Substitutions in a minibinder for a Bowdeniella Impact protein

A proline set within a helix, right after a methionine, marks a largely helical site on the Impact N-terminal domain-containing protein from Bowdeniella. This protein is the target, and the sequence given may be just one domain of it. The binder is a 94-residue minibinder. Nothing here has been assayed: the structures and all effects on binding are a model's predictions.

Target sequence: MTLARSTTAHAELEISRSKFLGYTRRVENEAAAREFFAEIRAQYPDARHHCTAFSIADGPNPIERSSDDGEPSGTAGMPMLAALRGSGLIDVAVVVVRYFGGIKLGTGGLVRAYTNTTIATLDAGTKVHLVALPTWELTVGAGDAGRLRAALENQGVSVLNVAYGFDPERPTDARFTLSYDNGDELMSLLASLTHGDATPVRLADRISEVAL

Starting binder: QRPYFDLRNRRDLENAELFLLAIALALLAENRGRRGSDRRRGDRRDDDDDSEERLMRFFERFFEEMKRRARRRGGSISFADLTEEFWERYDKSQ

Predicted complex (target, then binder):
Amino acid sequence: MTLARSTTAHAELEISRSKFLGYTRRVENEAAAREFFAEIRAQYPDARHHCTAFSIADGPNPIERSSDDGEPSGTAGMPMLAALRGSGLIDVAVVVVRYFGGIKLGTGGLVRAYTNTTIATLDAGTKVHLVALPTWELTVGAGDAGRLRAALENQGVSVLNVAYGFDPERPTDARFTLSYDNGDELMSLLASLTHGDATPVRLADRISEVAL
Amino acid sequence: QRPYFDLRNRRDLENAELFLLAIALALLAENRGRRGSDRRRGDRRDDDDDSEERLMRFFERFFEEMKRRARRRGGSISFADLTEEFWERYDKSQ
């Protein structure tokens, strides 16, 4: 489970007159997380604290980092990362910007504030599942392309692209990029539609967002 | 829609344990910081030890309650509600 692409969710809490401004965004790697953190820091250059956490999928174990950014050690970044882990979200980064309000919070108060702000910020985000869809490439004669496309779409096969003239030595060929969830059904359909002449090549899976 | 937490789920329970540990470490660090600025009252050592011991007993009792809920059917709780309950009980224990 992750956040919808190209969105930034926000929440704000006021605790003992301090303001805590939370921002969260989908990040697919550390570089994207660092860019996001720099973007928020640039929006709030007068704040003393821009505390951060991220958790990014990397095989069996996520890459996880946190920063207290001038808050007492363990009072901001670690609570934020713990809240992020508790949300069950992956490929997500969080920033909490703090403005001191004149009333000191103790270490426990800071932990509470950063935790609650992070939870509220993540709660404001749009959650999605990522689905890996099987994808293939197929070359056919251009004269058959229209018929093949119509038949594939009628069966619910996603025709992602059709390219013509991709090979100067085969000027009348069309190259299809297809996605479908049942590979065996697709192979049977292609064999029928091309009279056994089809030679589909498996591509890397297409990653798609599905609303929760 | 708030993140939800099923205490019967092993991963969700482990995440709750890590969350509570982070809180405990922060609160213990605050108590130790106060000891570092302490006024050299050696005969008052028991007061500081009692405060730390009460804090640890509070965490232990809360954690045992979470485990007990995890064994019962219908042990689901949102992470926000779990956090709010923790702070409510912590505030009362002070």

Each variant is made from the best design so far, called the template, and compared with it.

1. What does F79A do, cutting a phenylalanine in the binder's third helix back to a methyl group? The starting design has no reliable placement on the target, so F79 has no known partners. The variant is expected to be a weaker binder and is set aside. Its placement is also uncertain, so contacts cannot explain the result, though removing a large ring could cost packing within the binder or against the target.

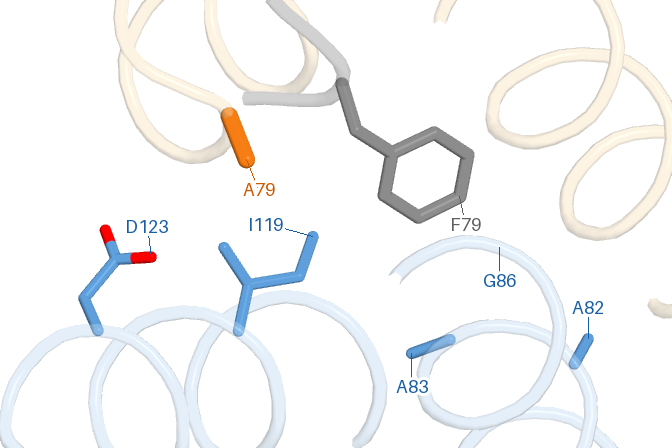
F79A near target A82, A83, G86, I119 and D123, with the old side chain in gray, the new one in orange and target residues in blue. Each close-up shows one of several predicted models, with close polar atoms joined by dashes; the text goes by what most predictions agree on, which may be fewer bonds.

2. How does the binder respond to F5Q, which puts a polar amide in place of an aromatic ring in its first strand? With the template's position unsettled, no contacts can be assigned to F5. Predicted binding stays about the same, and F5 is retained. The variant finds no definite position either, so the comparison says little about what this residue needs.

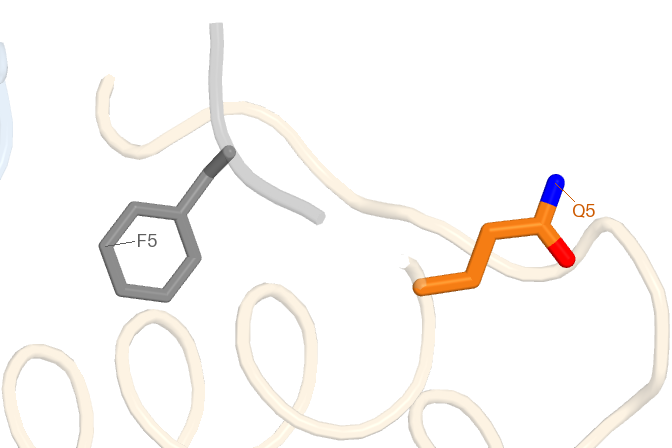
F5Q, with no target residue close enough to be drawn.

3. What follows from D91V, which exchanges an acid in the binder's third helix for a branched hydrophobic residue? D91 likewise has no dependable target contacts in this template. The substitution is predicted to destabilize the complex, so D91 stays. Placement remains unresolved and offers no explanation. In general, valine is poorly suited to an exposed helical position and cannot pair with a charge.

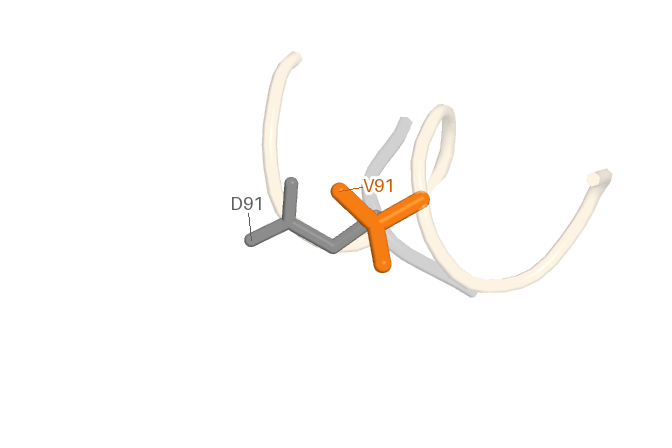
D91V, with no target residue within drawing range.

4. What is the effect of A26I, which enlarges a hydrophobic side chain in the binder's first helix? A26 has no established partners, since the template still lacks a settled position. This variant is expected to be a much stronger binder and becomes the template. The model now places the binder with confidence, and I26 rests against target M78, P79 and V111. These side chains form a nonpolar patch, and isoleucine probably has the reach to cover it where alanine falls short, giving the helix an anchor.

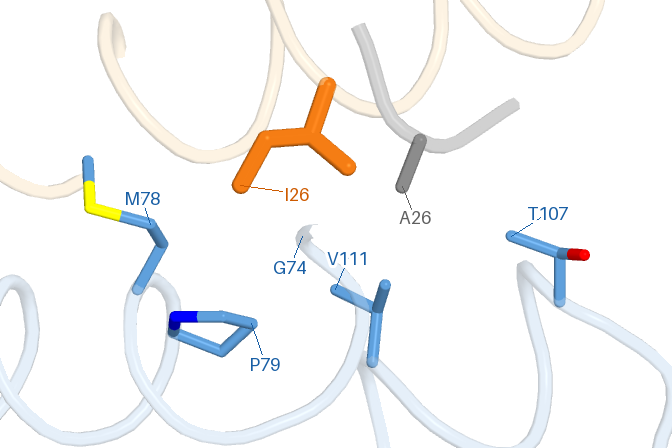
A26I among target G74, M78, P79, T107 and V111.

5. How does Y4F fare, removing a hydroxyl from the binder's first strand? In the template, Y4 lies against target M1, S87, D123 and K127 and forms a hydrogen bond to D123. The substitution is predicted to destabilize the complex greatly and is dropped. F4 has no lasting contact with the target, and binder I23 also loses its contact with target P79. The hydroxyl's bond to D123 seems to hold the ring in place in this template, and phenylalanine has no donor to offer the acid.

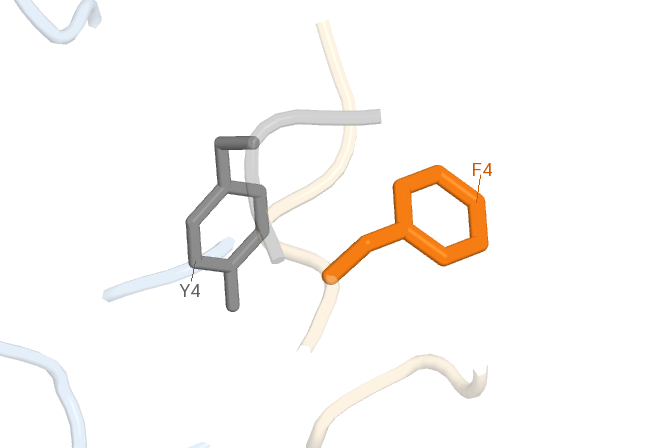
Y4F, with no target residue near enough to appear.

6. What comes of E88D, which shortens an acidic side chain in the binder's third helix by one carbon? E88 makes no consistent contact with the target. The predicted stability of the complex is essentially unchanged, and the template keeps E88. D88 does not engage the target either. Preserving the charge at a position without a partner presumably leaves the interface with little to register.

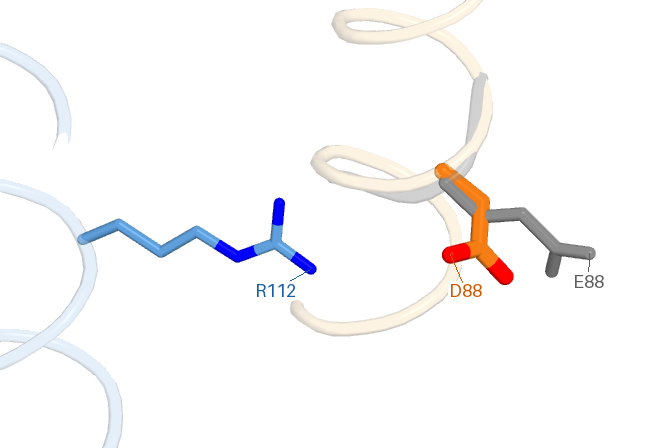
E88D and nearby target R112.

7. What happens with Y4E, which puts a carboxylate at the binder's fourth position? The tyrosine it replaces touches target M1, S87, D123 and K127, with a hydrogen bond to D123. A far weaker binder is expected, so Y4 remains. E4 touches target K127 and L212 and forms a salt bridge with K127, but it also brings a negative charge close to D123. Like phenylalanine, it gives up the hydrogen bond to that acid, and repulsion probably adds to the cost. A new salt bridge need not make up for what the old residue provided.

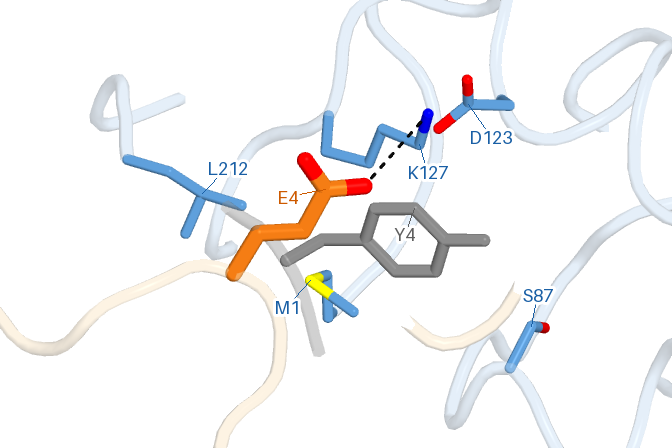
Y4E with target M1, S87, D123, K127 and L212.

8. How does P3I affect the complex, replacing a proline in the binder's N-terminal loop with isoleucine? P3 has no persistent contact with the target. The substitution is predicted to stabilize the complex and is carried forward alongside A26I. I3 settles against target S87, L122 and K127, and its backbone forms a hydrogen bond to D123. The neighboring binder residues rearrange: the Q1 backbone bonds to the D123 backbone and to K127, R2 leans on D123, and Y4 gives up S87, K127 and its bond to D123. Isoleucine supplies both a hydrophobic side chain and the backbone NH that proline lacks, which plausibly lets the loop take over the area that Y4 occupied.

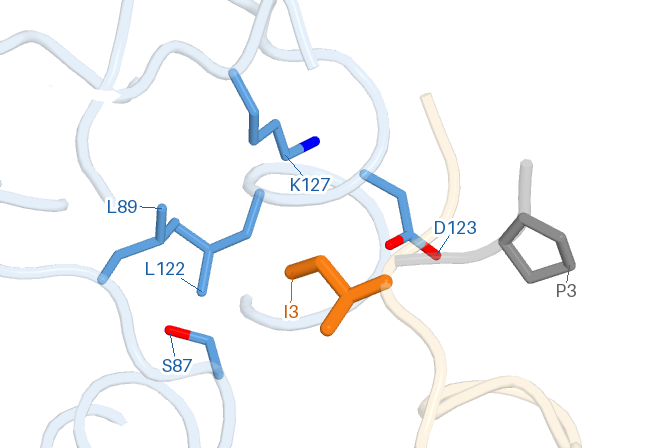
P3I beside target S87, L89, L122, D123 and K127.

9. What does A29H do, placing an imidazole ring about one turn beyond I26 in the binder's first helix? A29 does not regularly touch the target. The variant is expected to bind much more weakly and is discarded. It can no longer be positioned reliably, so there are no new contacts to interpret. One possibility is that a bulky, polar ring does not fit where alanine does and unseats the helix that carries I26.

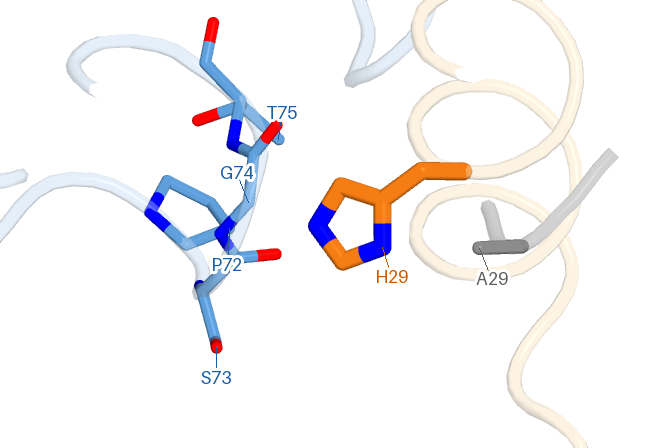
A29H laid onto the template's pose, near target P72, S73, G74 and T75.

10. How does E88D behave now that the template contains I3? Binder E88 still has no regular partner on the target. The variant is expected to bind about as well as the template, which stays as it is. D88 again remains out of contact. The agreement across both templates suggests that the length of this acid matters little, although neither variant tests its charge.

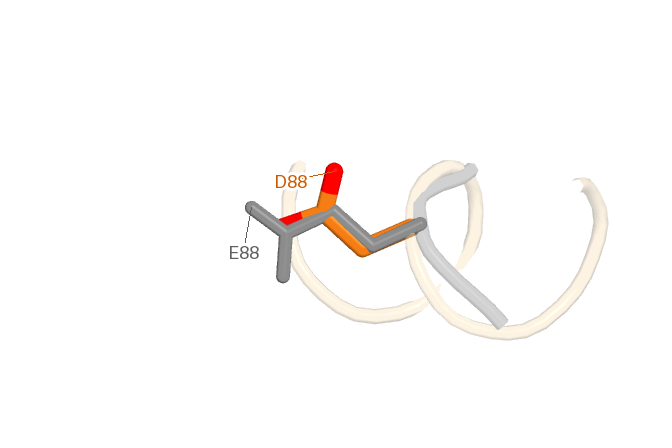
E88D in the I3 template, with no target residue close enough to be shown.

11. What results from D47R, a charge reversal in the binder's second helix? D47 has no sustained contact with the target. The prediction is a greatly destabilized complex, and D47 is kept. R47 does not engage the target either, but binder E30 loses its packing and hydrogen bond with target T107. The contacts do not show how the effect travels. D47 lies in a highly charged stretch, so the reversal may disturb the binder's own structure.

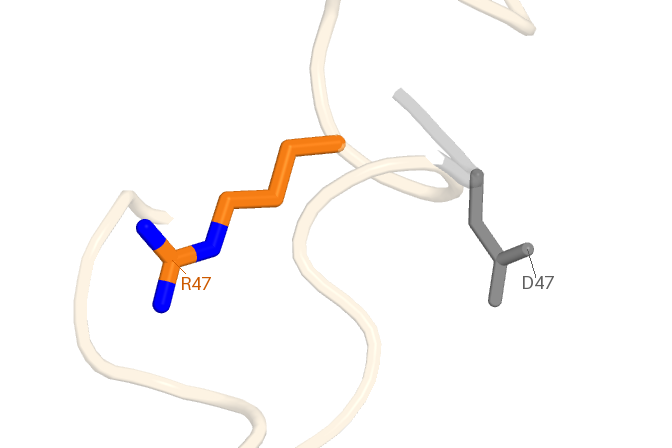
D47R, with no target residue in drawing range.

12. What is the outcome of F19M, which swaps a rigid ring in the binder's first helix for a flexible chain? F19 sits on target A82, A83 and T115. This variant is expected to be a weaker binder and is not adopted. M19 touches target G86 instead, while binder I23 picks up a contact with T115. The small target side chains here leave a shallow surface that a flat ring can cover, and methionine apparently covers it less well.

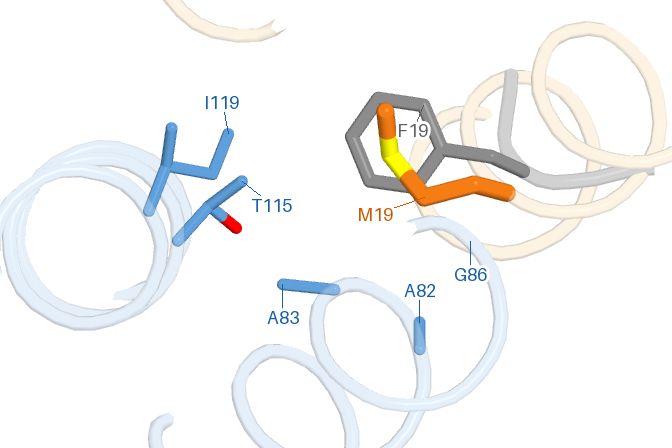
F19M facing target A82, A83, G86, T115 and I119.

13. What does Q1G change, stripping the side chain from the binder's first residue? Q1 touches target T126 and K127. Its backbone forms hydrogen bonds with the D123 backbone and with K127, and its side chain bonds to the K127 backbone. Binding is predicted to be about level with the template, so Q1 stays. G1 keeps the bonds made by the backbone and loses the rest, which suggests that the main chain does the useful work here. Elsewhere, binder I23 gains contact with target T115, and binder E30 touches target T75 while losing its hydrogen bond to T107.

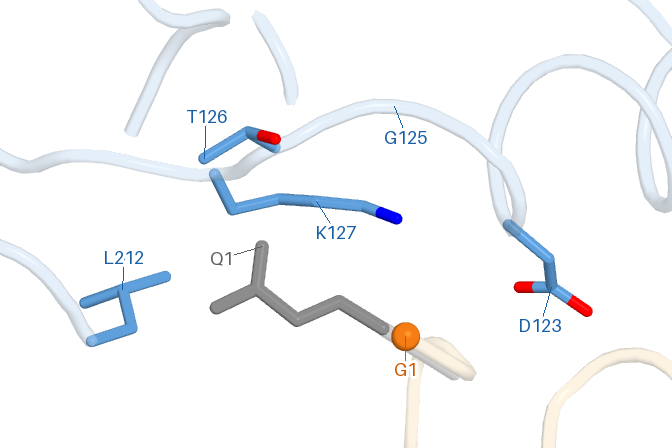
Q1G near target D123, G125, T126, K127 and L212.

14. How does F19L compare, offering a branched aliphatic side chain in the binder's first helix? The template's phenylalanine spans target A82, A83 and T115. Leucine is predicted to destabilize the complex severely, and F19 is retained. L19 still touches A82 and A83 but, like methionine, misses T115. Hydrophobicity alone appears insufficient, and the ring's breadth is probably needed to bridge the alanines and the threonine.

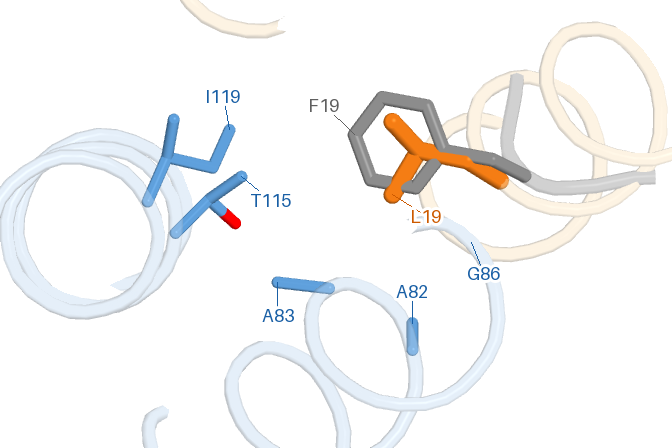
F19L opposite target A82, A83, G86, T115 and I119.

15. What about F19Y, which keeps the binder's ring and adds a hydroxyl? F19 again starts out against target A82, A83 and T115. The variant is expected to be a far weaker binder and is set aside. The model can no longer place it with confidence, so the cause can only be inferred. The hydroxyl may crowd a close fit or be buried without a partner. Together with methionine and leucine, this points to a need for both the shape and the nonpolar edge of phenylalanine.

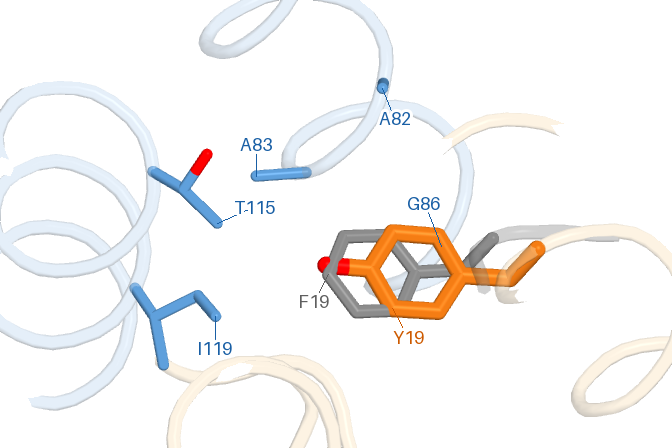
F19Y laid onto the template's pose, beside target A82, A83, G86, T115 and I119.

16. What does R2P do, putting a proline into the binder's N-terminal loop? R2 rests against target D123. No appreciable change in the stability of the complex is predicted, and the template keeps R2. P2 only grazes D123, so the arginine's contact seems to contribute little. Binder E30 again loses its hydrogen bond to target T107. As with Q1G, that loss brings no clear penalty, so it is unlikely by itself to explain the D47R result.

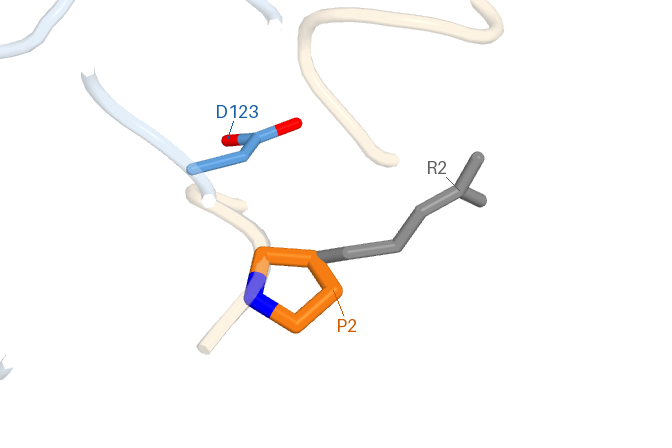
R2P next to target D123.

The best design overall is P3I+A26I. It is expected to be a much stronger binder than the starting design, and its interface is modelled with confidence.

Final binder: QRIYFDLRNRRDLENAELFLLAIALILLAENRGRRGSDRRRGDRRDDDDDSEERLMRFFERFFEEMKRRARRRGGSISFADLTEEFWERYDKSQ

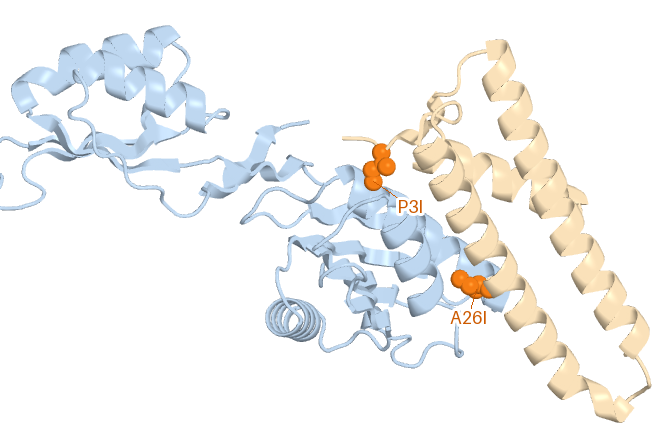
The whole final complex, with the target in pale blue, the binder in pale orange and the substituted side chains I3 and I26 as orange spheres.

The predictions favor a binder whose first helix presents well-fitted hydrophobic side chains. Position 26 needs nonpolar bulk, such as isoleucine, for target M78, P79 and V111. Position 19 prefers phenylalanine across target A82, A83 and T115. At the N-terminus, position 3 benefits from a hydrophobic side chain against target S87, L122 and K127 and a backbone free to bond with D123. The side chains at positions 1 and 2 appear to matter less.

The binder's third helix extends the modelled interface. F79 covers target A83, G86, S87 and I119, and T83 also touches I119. W87 lies on target R112 and forms a hydrogen bond to N116, while D91 makes a salt bridge with R112. These contacts support keeping an aromatic residue at 79 and an acid at 91, although both positions were varied only before the binder had a settled placement. Binder F5 on target G86 and binder E30 on target T107 and G108 add contacts of less certain value.

The predictions argue against methionine, leucine or tyrosine at binder position 19, histidine at 29 and arginine at 47. They also disfavor removing a hydrogen bond to target D123 without a replacement, or setting another acid beside it.